Designing an antibody Fv against a Nitrincola DUF7352 protein

This site posed a problem of mixed chemistry. Exposed leucines, prolines and a phenylalanine lay among acidic and basic side chains, so a binder had to cover hydrophobic surface without burying charges unpaired. The target was a DUF7352 domain-containing protein from Nitrincola, possibly just one domain of it. All structures and binding outcomes here were computed, and none was measured.

Target sequence: MKTIRQVTLDAHKPVNELLLREGYRIVKTEFSLLNQSIVAWIEEPLRADLPLLPCFLKVIENSQPVPLVYEYVSSAFNPFESKAVHLFKVPESVARAEPTTLSAVA

Starting Fv: VH: EVQLVQSGAEVKKPGESLKISCKGSGYTFTFFYMHWVRQAPGQRLEWMGSIDVSDGKTAYNQKFKDRFVFSLDTSVSTAYLQISSLKAEDTAVYYCARGTLASMIYWGQGTTVTVSS VL: DIQMTQSPSSVSASVGDRVTITCSASQGGGYLLNWYQQKPGKAPKLLIYHTNKLESGVPSRFSGSGSGTDFTLTISSLQPEDFATYYCQYYSDTSNTFGGGTKLEIK

In silico complex, binder last:
Amino acid sequence: MKTIRQVTLDAHKPVNELLLREGYRIVKTEFSLLNQSIVAWIEEPLRADLPLLPCFLKVIENSQPVPLVYEYVSSAFNPFESKAVHLFKVPESVARAEPTTLSAVA
Amino acid sequence: EVQLVQSGAEVKKPGESLKISCKGSGYTFTFFYMHWVRQAPGQRLEWMGSIDVSDGKTAYNQKFKDRFVFSLDTSVSTAYLQISSLKAEDTAVYYCARGTLASMIYWGQGTTVTVSS
Amino acid sequence: DIQMTQSPSSVSASVGDRVTITCSASQGGGYLLNWYQQKPGKAPKLLIYHTNKLESGVPSRFSGSGSGTDFTLTISSLQPEDFATYYCQYYSDTSNTFGGGTKLEIK
Repeated sequence: MKTIRQVTLDAHKPVNELLLREGYRIVKTEFSLLNQSIVAWIEEPLRADLPLLPCFLKVIENSQPVPLVYEYVSSAFNPFESKAVHLFKVPESVARAEPTTLSAVA
Repeated sequence: EVQLVQSGAEVKKPGESLKISCKGSGYTFTFFYMHWVRQAPGQRLEWMGSIDVSDGKTAYNQKFKDRFVFSLDTSVSTAYLQISSLKAEDTAVYYCARGTLASMIYWGQGTTVTVSS
Repeated sequence: DIQMTQSPSSVSASVGDRVTITCSASQGGGYLLNWYQQKPGKAPKLLIYHTNKLESGVPSRFSGSGSGTDFTLTISSLQPEDFATYYCQYYSDTSNTFGGGTKLEIK
């Protein structure tokens, strides 16, 4: 059996860290008009024996540079700023070190 | 290099208060969780809680909800643990640790607190 | 609430020995464990995270395994610098809990 829940993300955080049940899937990203914030809809197994895994998500504004190692998830439109935002999965190794230091490697 | 430097040892009497500092350097202070861990003499490590330095949101182990307060001064890259109404059982080494929500990767040197009458 | 039982509470072994330390949860669940090493008078050091992943800079003689309620830390060939106390730690979305520790003494 599976369930889907809403999780609010903070666009100003360097990364949003979630603990998600193994087998999770991010099914949708949207802008919540009520909360004026980015939300993700997450499908998870209803199985307490599966481990919780960390998931590192970053909200990136349209036209901003994105490291090649980040995995695109989905996009949403912010009607208040007339801008798209894009949700990316950050590799754990990057998130543990420092999520925004990749450009300094050049 | 990443470093966490804690304030020095404290000797206190029951009923007093103290505030332990933990200054982070060599990284962007606001990007990580700060955890607080206590170890009484000869005892196991105890997780006291954490603070998400990016937004100031705290999570406390239920055992430590009433006399222990985590706070931040991001302008000087410092996390604080405040302990009020000290008891003899608060005698311990207190550690700060930078990490993710689940892992404590870099540790401060510890602050020894002695509470005695 | 989850209790973590770590065993043995102490062990004496010789350089070159294989040492296994266990950590057991009081009830079933999908837990991931971390392992820490602590030497006398010093802060803990992360060795293993998420049950079996080796932290950067940690010698490859350390390994972790386990699932469900039972987890192990293995040192494949004990070295003199491995004298320390070892702690397991699990995490969940509501708390972190340390085991009672295992003191490893080198003969």

Binder residues carry H: for the heavy chain or L: for the light chain, and target residues have no prefix. Numbering runs sequentially along each chain. Each design was made from, and compared with, the best so far, called the reference.

In the starting model, CDR-H1 lay against P14 and the A97–P99 stretch, while CDR-H2 offered aspartates to K13. CDR-H3 reached E17, L19, F56 and R96, and the light chain met A48, L19, P54, E92 and R96.

1. Under L:D93->L in CDR-L3, the predicted affinity hardly moved. The aspartate had only grazed L52, whereas the leucine rested against both L19 and L52. The chemistry matched, but the added contact brought no clear benefit, and the starting design remained the reference.

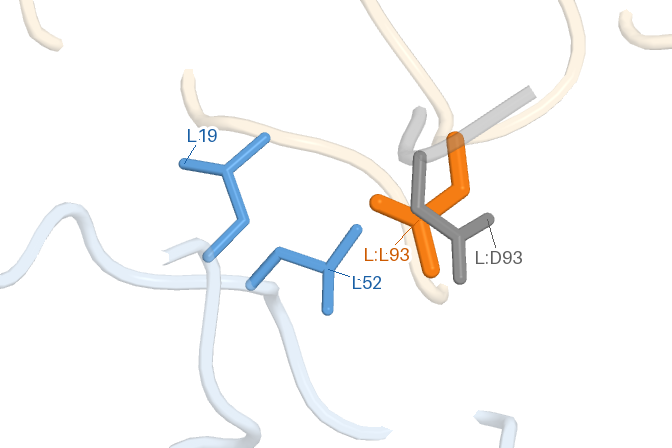
L:D93->L beside L19 and L52, with the old side chain gray, the new one orange and target residues blue. Only one of the repeated predictions is pictured each time, with dashes for its possible hydrogen bonds; the text goes by what most predictions agree on, which may be fewer bonds.

2. H:R98->I, L:G30->Y and L:L32->F together were strongly negative for computed binding. H:R98 had hydrogen-bonded to the backbone of R96 and A97, L:G30 had made a backbone bond with A48, and L:L32 had skimmed L52 and L53. The mutant could not be placed reliably. Isoleucine cannot supply arginine's side-chain bonds, but crowding by either new ring was also possible.

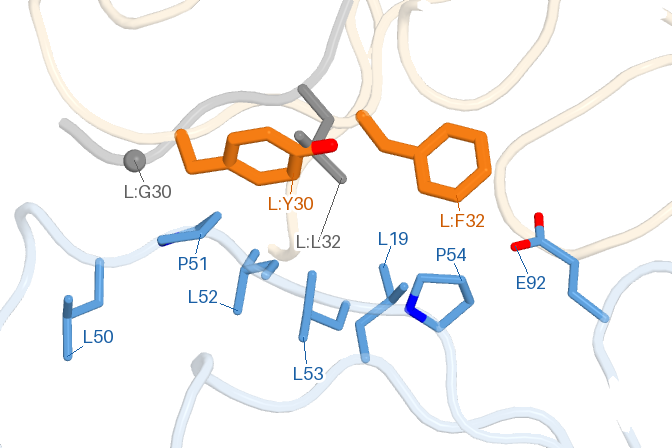
L:G30->Y and L:L32->F near L19, the L50–P54 stretch and E92.

3. The design with H:T100->Y, L:G30->A and L:Y91->W was predicted to bind far more loosely than the reference. The original residues had contacted F56, the A48 backbone and L19, respectively. Every replacement was larger, suggesting a steric problem, but without a trustworthy model of the complex the cause stayed open.

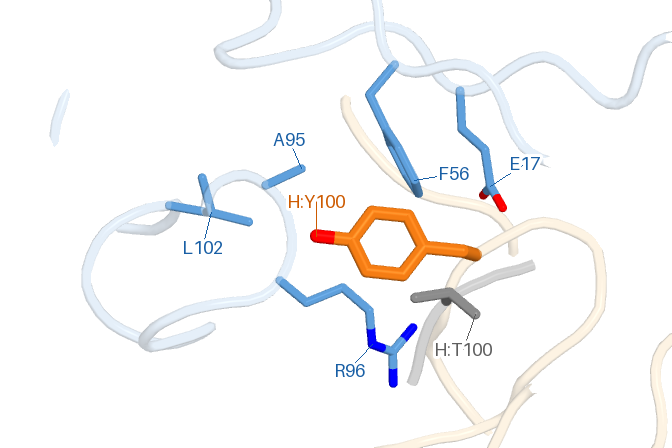
H:T100->Y among E17, F56, A95 and R96.

4. With H:D55->Y, L:L32->R and L:Y91->R, engagement was expected to be severely impaired. H:D55 had formed a salt bridge with K13 while sitting near the like charge of D10; the light-chain positions faced L19, L52 and L53. Again no dependable binding mode emerged. Losing the bridge and pushing arginines toward leucines were both plausible costs.

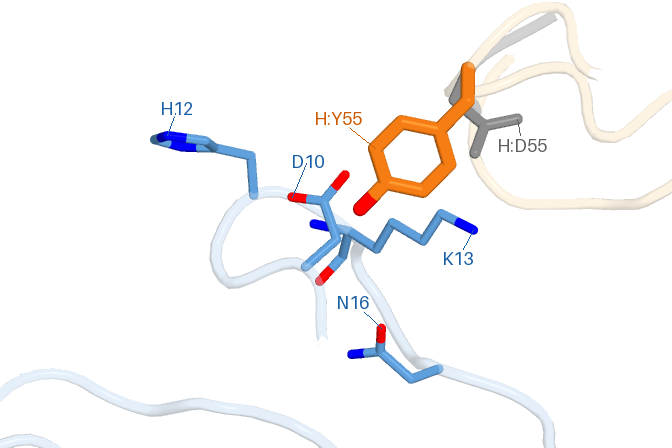
H:D55->Y near D10, H12, K13 and N16, with the variant laid onto the earlier design's pose.

5. H:S54->Y in CDR-H2 raised the predicted affinity. The serine had scarcely reached K13 and P14. The tyrosine lay against H12, K13 and P14 and hydrogen-bonded to the H12 backbone. A broad ring with a polar tip probably suited this loop, which offered both carbon surface and exposed backbone. This design became the reference.

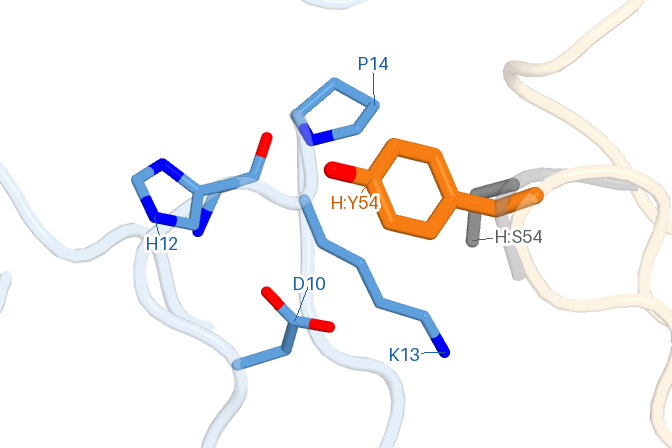
H:S54->Y beside D10, H12, K13 and P14.

6. Combining H:Y54->S, H:L101->K and H:S103->E was negative for computed binding. Serine retained P14 but gave up H12 and K13. Lysine added a bond to the E17 backbone but lost the leucine's contact with L19, and glutamate turned a faint approach to R96 into a salt bridge. The polar gains apparently did not repay the lost packing, although only the tyrosine's value had been tested alone.

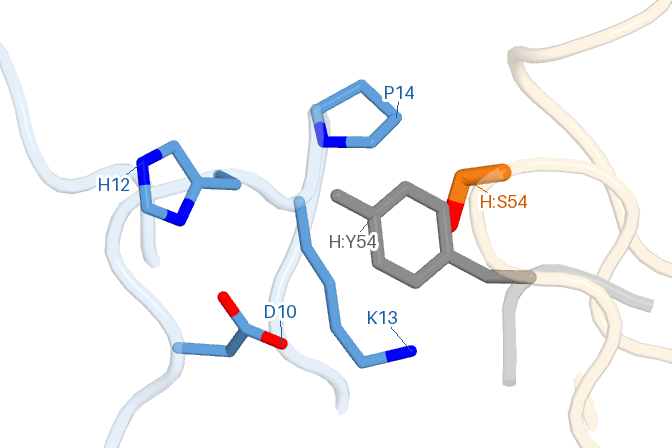
H:Y54->S beside D10, H12, K13 and P14.

7. H:A102->V, L:S92->D and L:T94->G gave a binder predicted to be tighter than the reference. In CDR-H3, alanine had just brushed E17, while valine settled against L19. In CDR-L3, the new aspartate paired with R21 where serine had made no lasting contact; position 94 stayed off the target. L:Y31 also gained L53 and L:L32 gained L52 and P54, although the L:K53 bridge to E92 was lost. Hydrophobic cover and charge pairing could both have helped, and all three mutations were carried into the new reference.

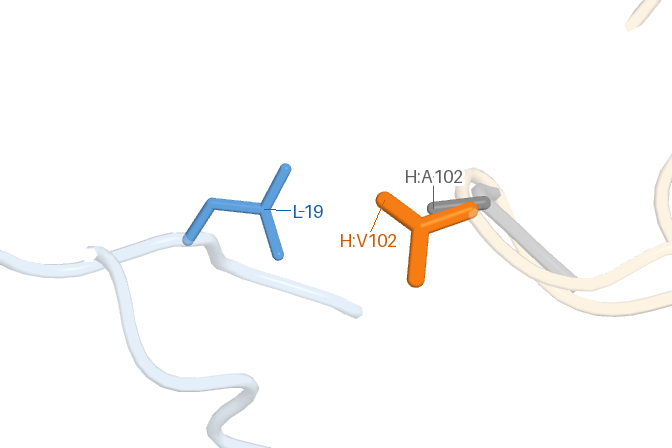
H:A102->V next to L19.

8. H:D55->Y alone was expected to weaken engagement sharply. In this reference the aspartate had only a marginal contact with K13, whereas tyrosine leaned on K13 and hydrogen-bonded to D10. Those contacts did not explain the result. A negative charge near K13 may have mattered even without a steady salt bridge.

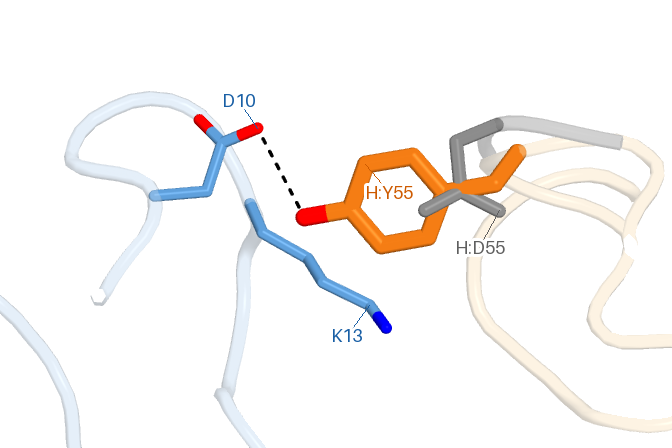
H:D55->Y with D10 and K13.

9. Under H:Y27->N, L:Y31->I and L:E55->D, the predicted affinity fell steeply. Asparagine met P99 where tyrosine had grazed E98, isoleucine lost the ring's contact with L53, and the shorter acid kept the bridge to R96. The binder shifted, gaining a bond from H:T30 to the A95 backbone but separating H:T28 from E98 and H:F31 from P14. Either lost tyrosine could have contributed.

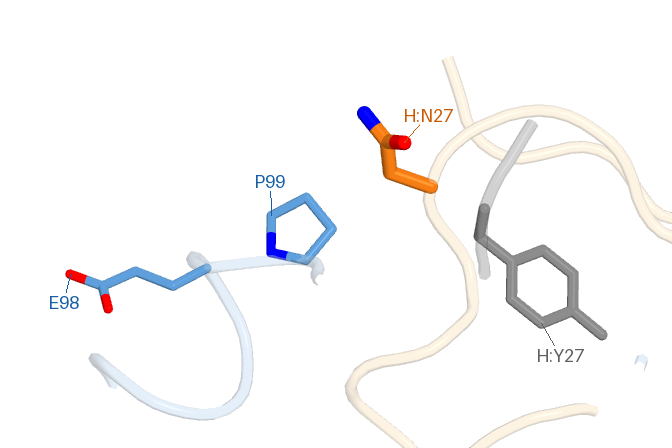
H:Y27->N near E98 and P99.

10. H:Y27->W by itself was negative for computed binding. The tyrosine had hardly touched E98, and tryptophan reached V105 instead. The binder again moved, breaking the hydrogen bonds from H:T28 to E98 and the contact of H:F31 with that residue. This suggested that H:Y27 mattered mainly by shaping CDR-H1 and positioning its neighbours.

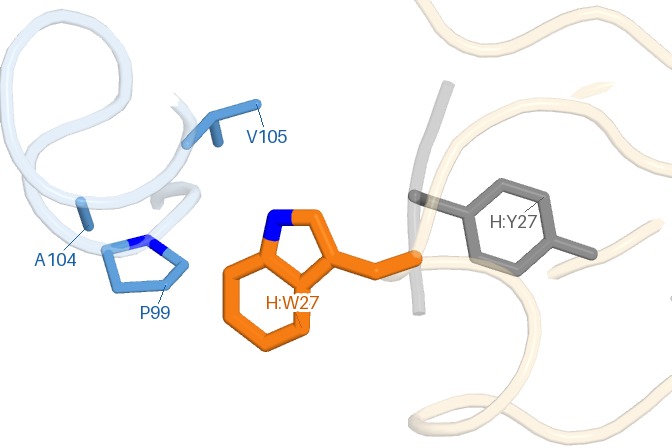
H:Y27->W near P99, A104 and V105, with the old binder laid onto the new pose.

11. The design carrying H:Y27->N, H:F31->L and L:Y91->F was modelled as a looser binder. Asparagine again met P99, and H:T28 again lost E98. Leucine kept none of the phenylalanine's contacts with P14, E98 and P99, while H:F32 moved from A97 to K13 and P14. L:F91 still covered L19 and L52 without the hydroxyl, so CDR-H1 was the likelier source of the loss.

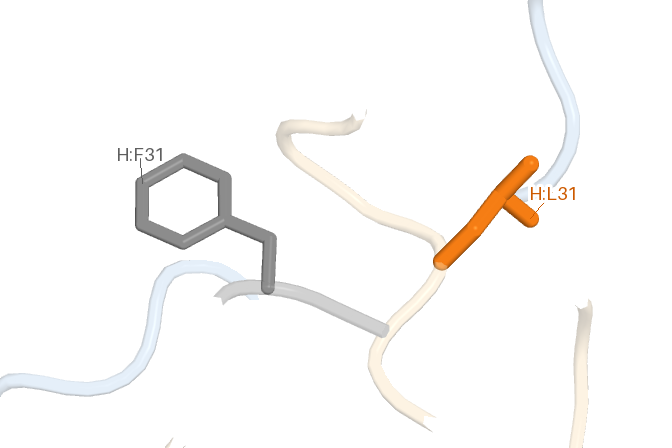
H:F31->L, with the old binder laid onto the new pose and no target residue close enough to draw.

12. With H:F31->W, H:Y54->D and H:D55->N, engagement was expected to suffer greatly. Tryptophan held P14 and P99 but not E98. Aspartate at 54 kept K13, gave up H12 and approached the like charge of D10, while asparagine at 55 lost even the slight contact with K13. H:R98 lost its bond to the R96 backbone, though L:K53 regained E92. Repulsion from D10 was one plausible cost among several.

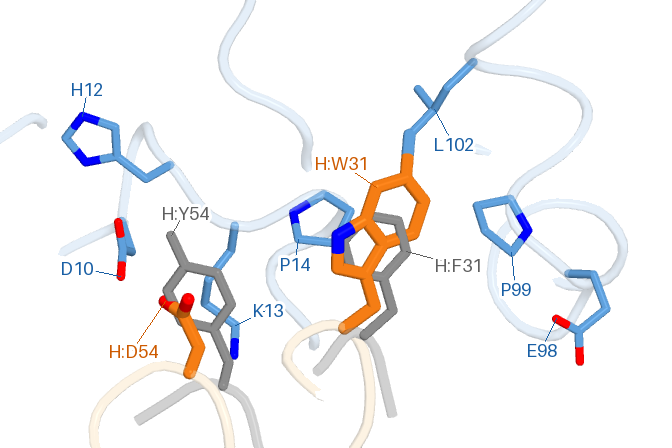
H:F31->W and H:Y54->D near D10, the H12–P14 loop, E98 and P99.

13. L:Y31->R in CDR-L1 lowered the predicted affinity a long way. The tyrosine had covered L53; arginine lay against P51 instead, and neighbouring L:L32 lost P54. The L:K53 bridge to E92 returned but did not compensate. This nonpolar stretch seemed to prefer a ring to a flexible, charged side chain.

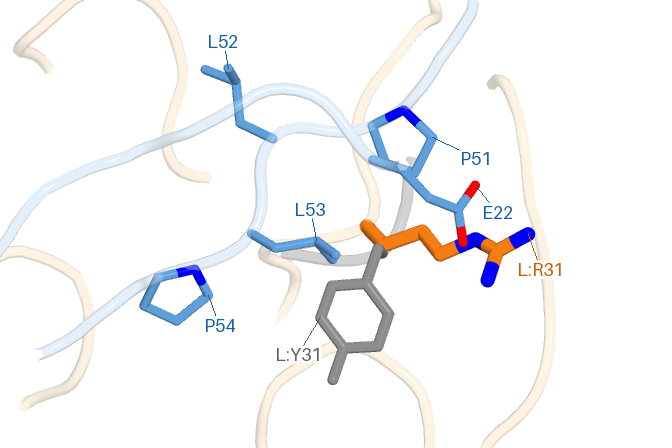
L:Y31->R near E22 and the P51–P54 stretch.

14. L:G29->K, also in CDR-L1, was unfavourable for computed binding. Glycine had skirted the loop from A48 to P51. Lysine contacted A48 without forming a salt bridge to D49, and L:L32 picked up L19. The contacts offered no clear explanation, though an unpaired charge or the loss of glycine's backbone freedom might have been responsible.

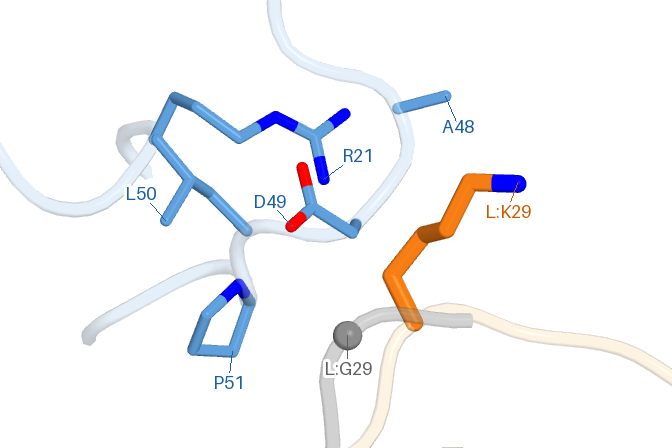
L:G29->K near R21 and the A48–P51 loop.

15. H:F32->K gave a binder predicted to be about as tight as the reference. Phenylalanine had rested on A97 and E98. Lysine formed a salt bridge with E98 and hydrogen-bonded to the backbone of A95, R96 and A97, a good setting for an ammonium group. However, H:T28 and H:F31 both let go of E98. One way of holding this segment had apparently replaced another, and the mutation was not kept.

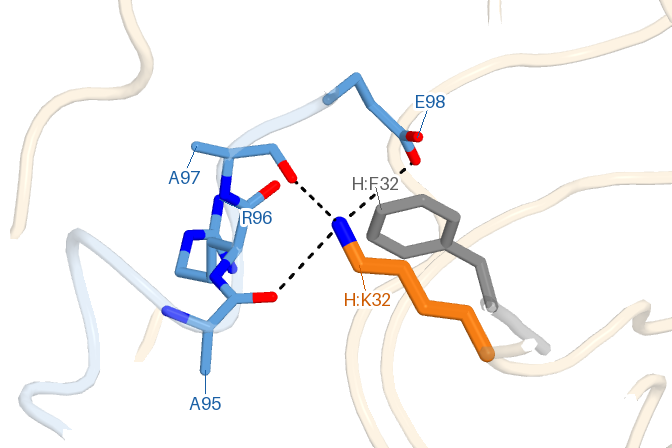
H:F32->K beside A95, R96, A97 and E98.

16. With H:F32->M, H:D52->T and H:T100->S, engagement was expected to be much weaker. Methionine left A97 and E98 for P14 and V15, threonine at 52 lost the salt bridge to K13, and serine gave up F56 and merely brushed E17. The binder shifted, bringing H:T30 and H:F31 onto A95 and taking H:T28 off E98. With several anchors gone at once, no single mutation could be blamed.

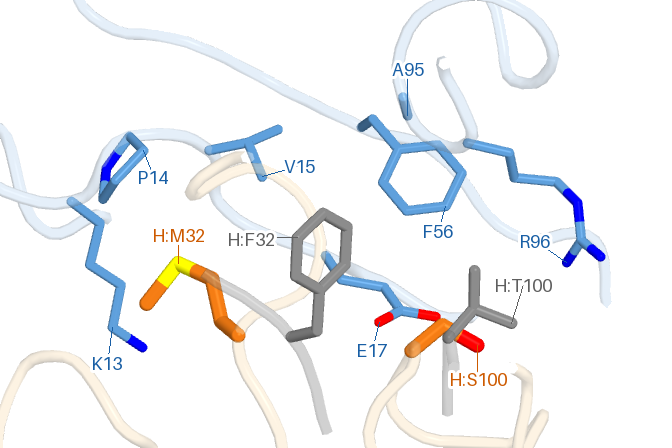
H:F32->M and H:T100->S near K13, P14, V15, E17, F56, A95 and R96.

17. Under H:F31->H, the predicted affinity stayed essentially level. Histidine kept P14 but dropped the phenylalanine's contacts with E98 and P99. A smaller ring on the proline therefore seemed sufficient, though it offered no advantage and the reference stood.

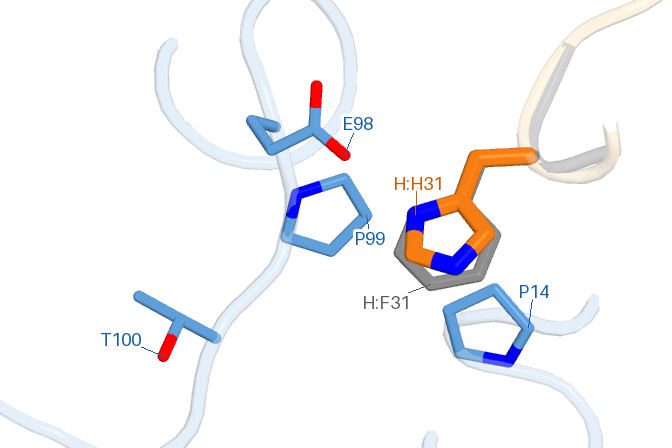
H:F31->H near P14, E98, P99 and T100.

18. H:Y54->S, H:T100->F and L:Y31->F were strongly negative for computed binding. Serine lost the tyrosine's hold on H12 and K13. H:F100 kept F56 and added E17, A95 and R96, while L:F31 kept L53 and added P54. Yet the binder shifted, and H:T28 and H:F31 lost E98. Removing H:Y54 probably cost something, and the bulk at 100 may have displaced the binder despite its extra contacts.

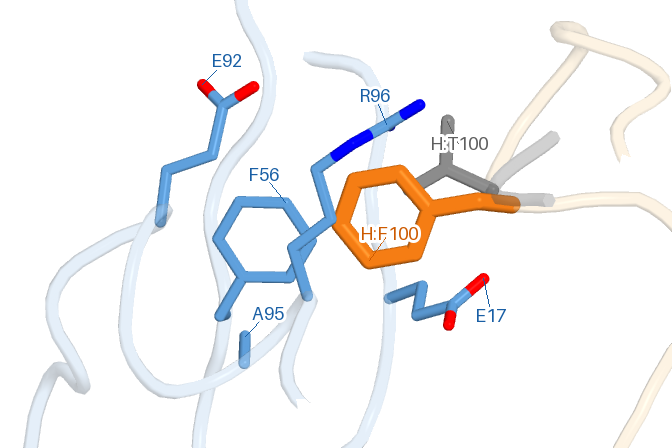
H:T100->F among E17, F56, E92, A95 and R96.

The best design overall was design 7, carrying H:S54->Y, H:A102->V, L:S92->D and L:T94->G. Its interface was modelled with confidence, and it was predicted to bind far better than the starting Fv.

Final Fv: VH: EVQLVQSGAEVKKPGESLKISCKGSGYTFTFFYMHWVRQAPGQRLEWMGSIDVYDGKTAYNQKFKDRFVFSLDTSVSTAYLQISSLKAEDTAVYYCARGTLVSMIYWGQGTTVTVSS VL: DIQMTQSPSSVSASVGDRVTITCSASQGGGYLLNWYQQKPGKAPKLLIYHTNKLESGVPSRFSGSGSGTDFTLTISSLQPEDFATYYCQYYDDGSNTFGGGTKLEIK

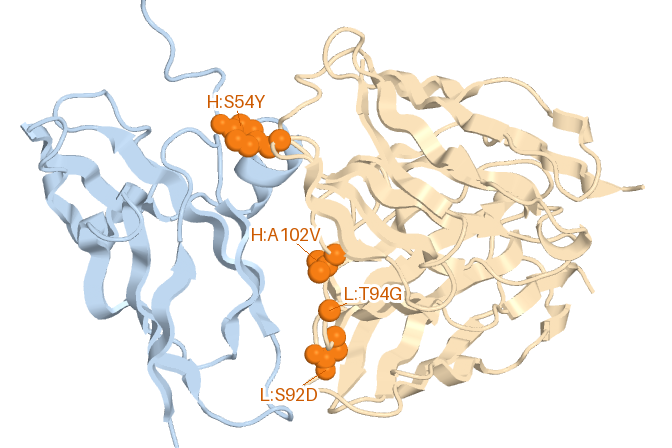
The whole final complex, with the target pale blue, the binder pale orange and side chains that differ from the start as orange spheres.

For this target, the predictions favoured hydrophobic cover of L19 and L52–P54, supplied by H:L101, H:V102, L:Y91, L:L32 and the ring of L:Y31. They favoured tyrosine at H:54 against H12 and K13, the only gain traced to a single mutation, and a ring at H:31 on P14, either phenylalanine or histidine. The best model paired the target's basic residues with acids: H:D52 with K13, L:D92 with R21 and L:E55 with R96. H:Y49's role was filled on the light chain, where L:Y49 joined H:I105 against R96 and L:H50 bridged P54 and E92. H:R98 bonded to the R96 backbone, H:T100 met F56, and E98 was held by H:T28 and H:F32, or about equally well by lysine at H:32.

The predictions argued against replacing H:Y27 or H:D55, however slight their direct contacts looked, and against basic side chains at L:29 or L:31. An acid at H:54 near D10, a ring at H:100 and any replacement of L:G30 appeared only in combinations that fared poorly, so these called for caution. Added contacts often failed to help, and every design in which the binder clearly shifted on the target was predicted to be weaker.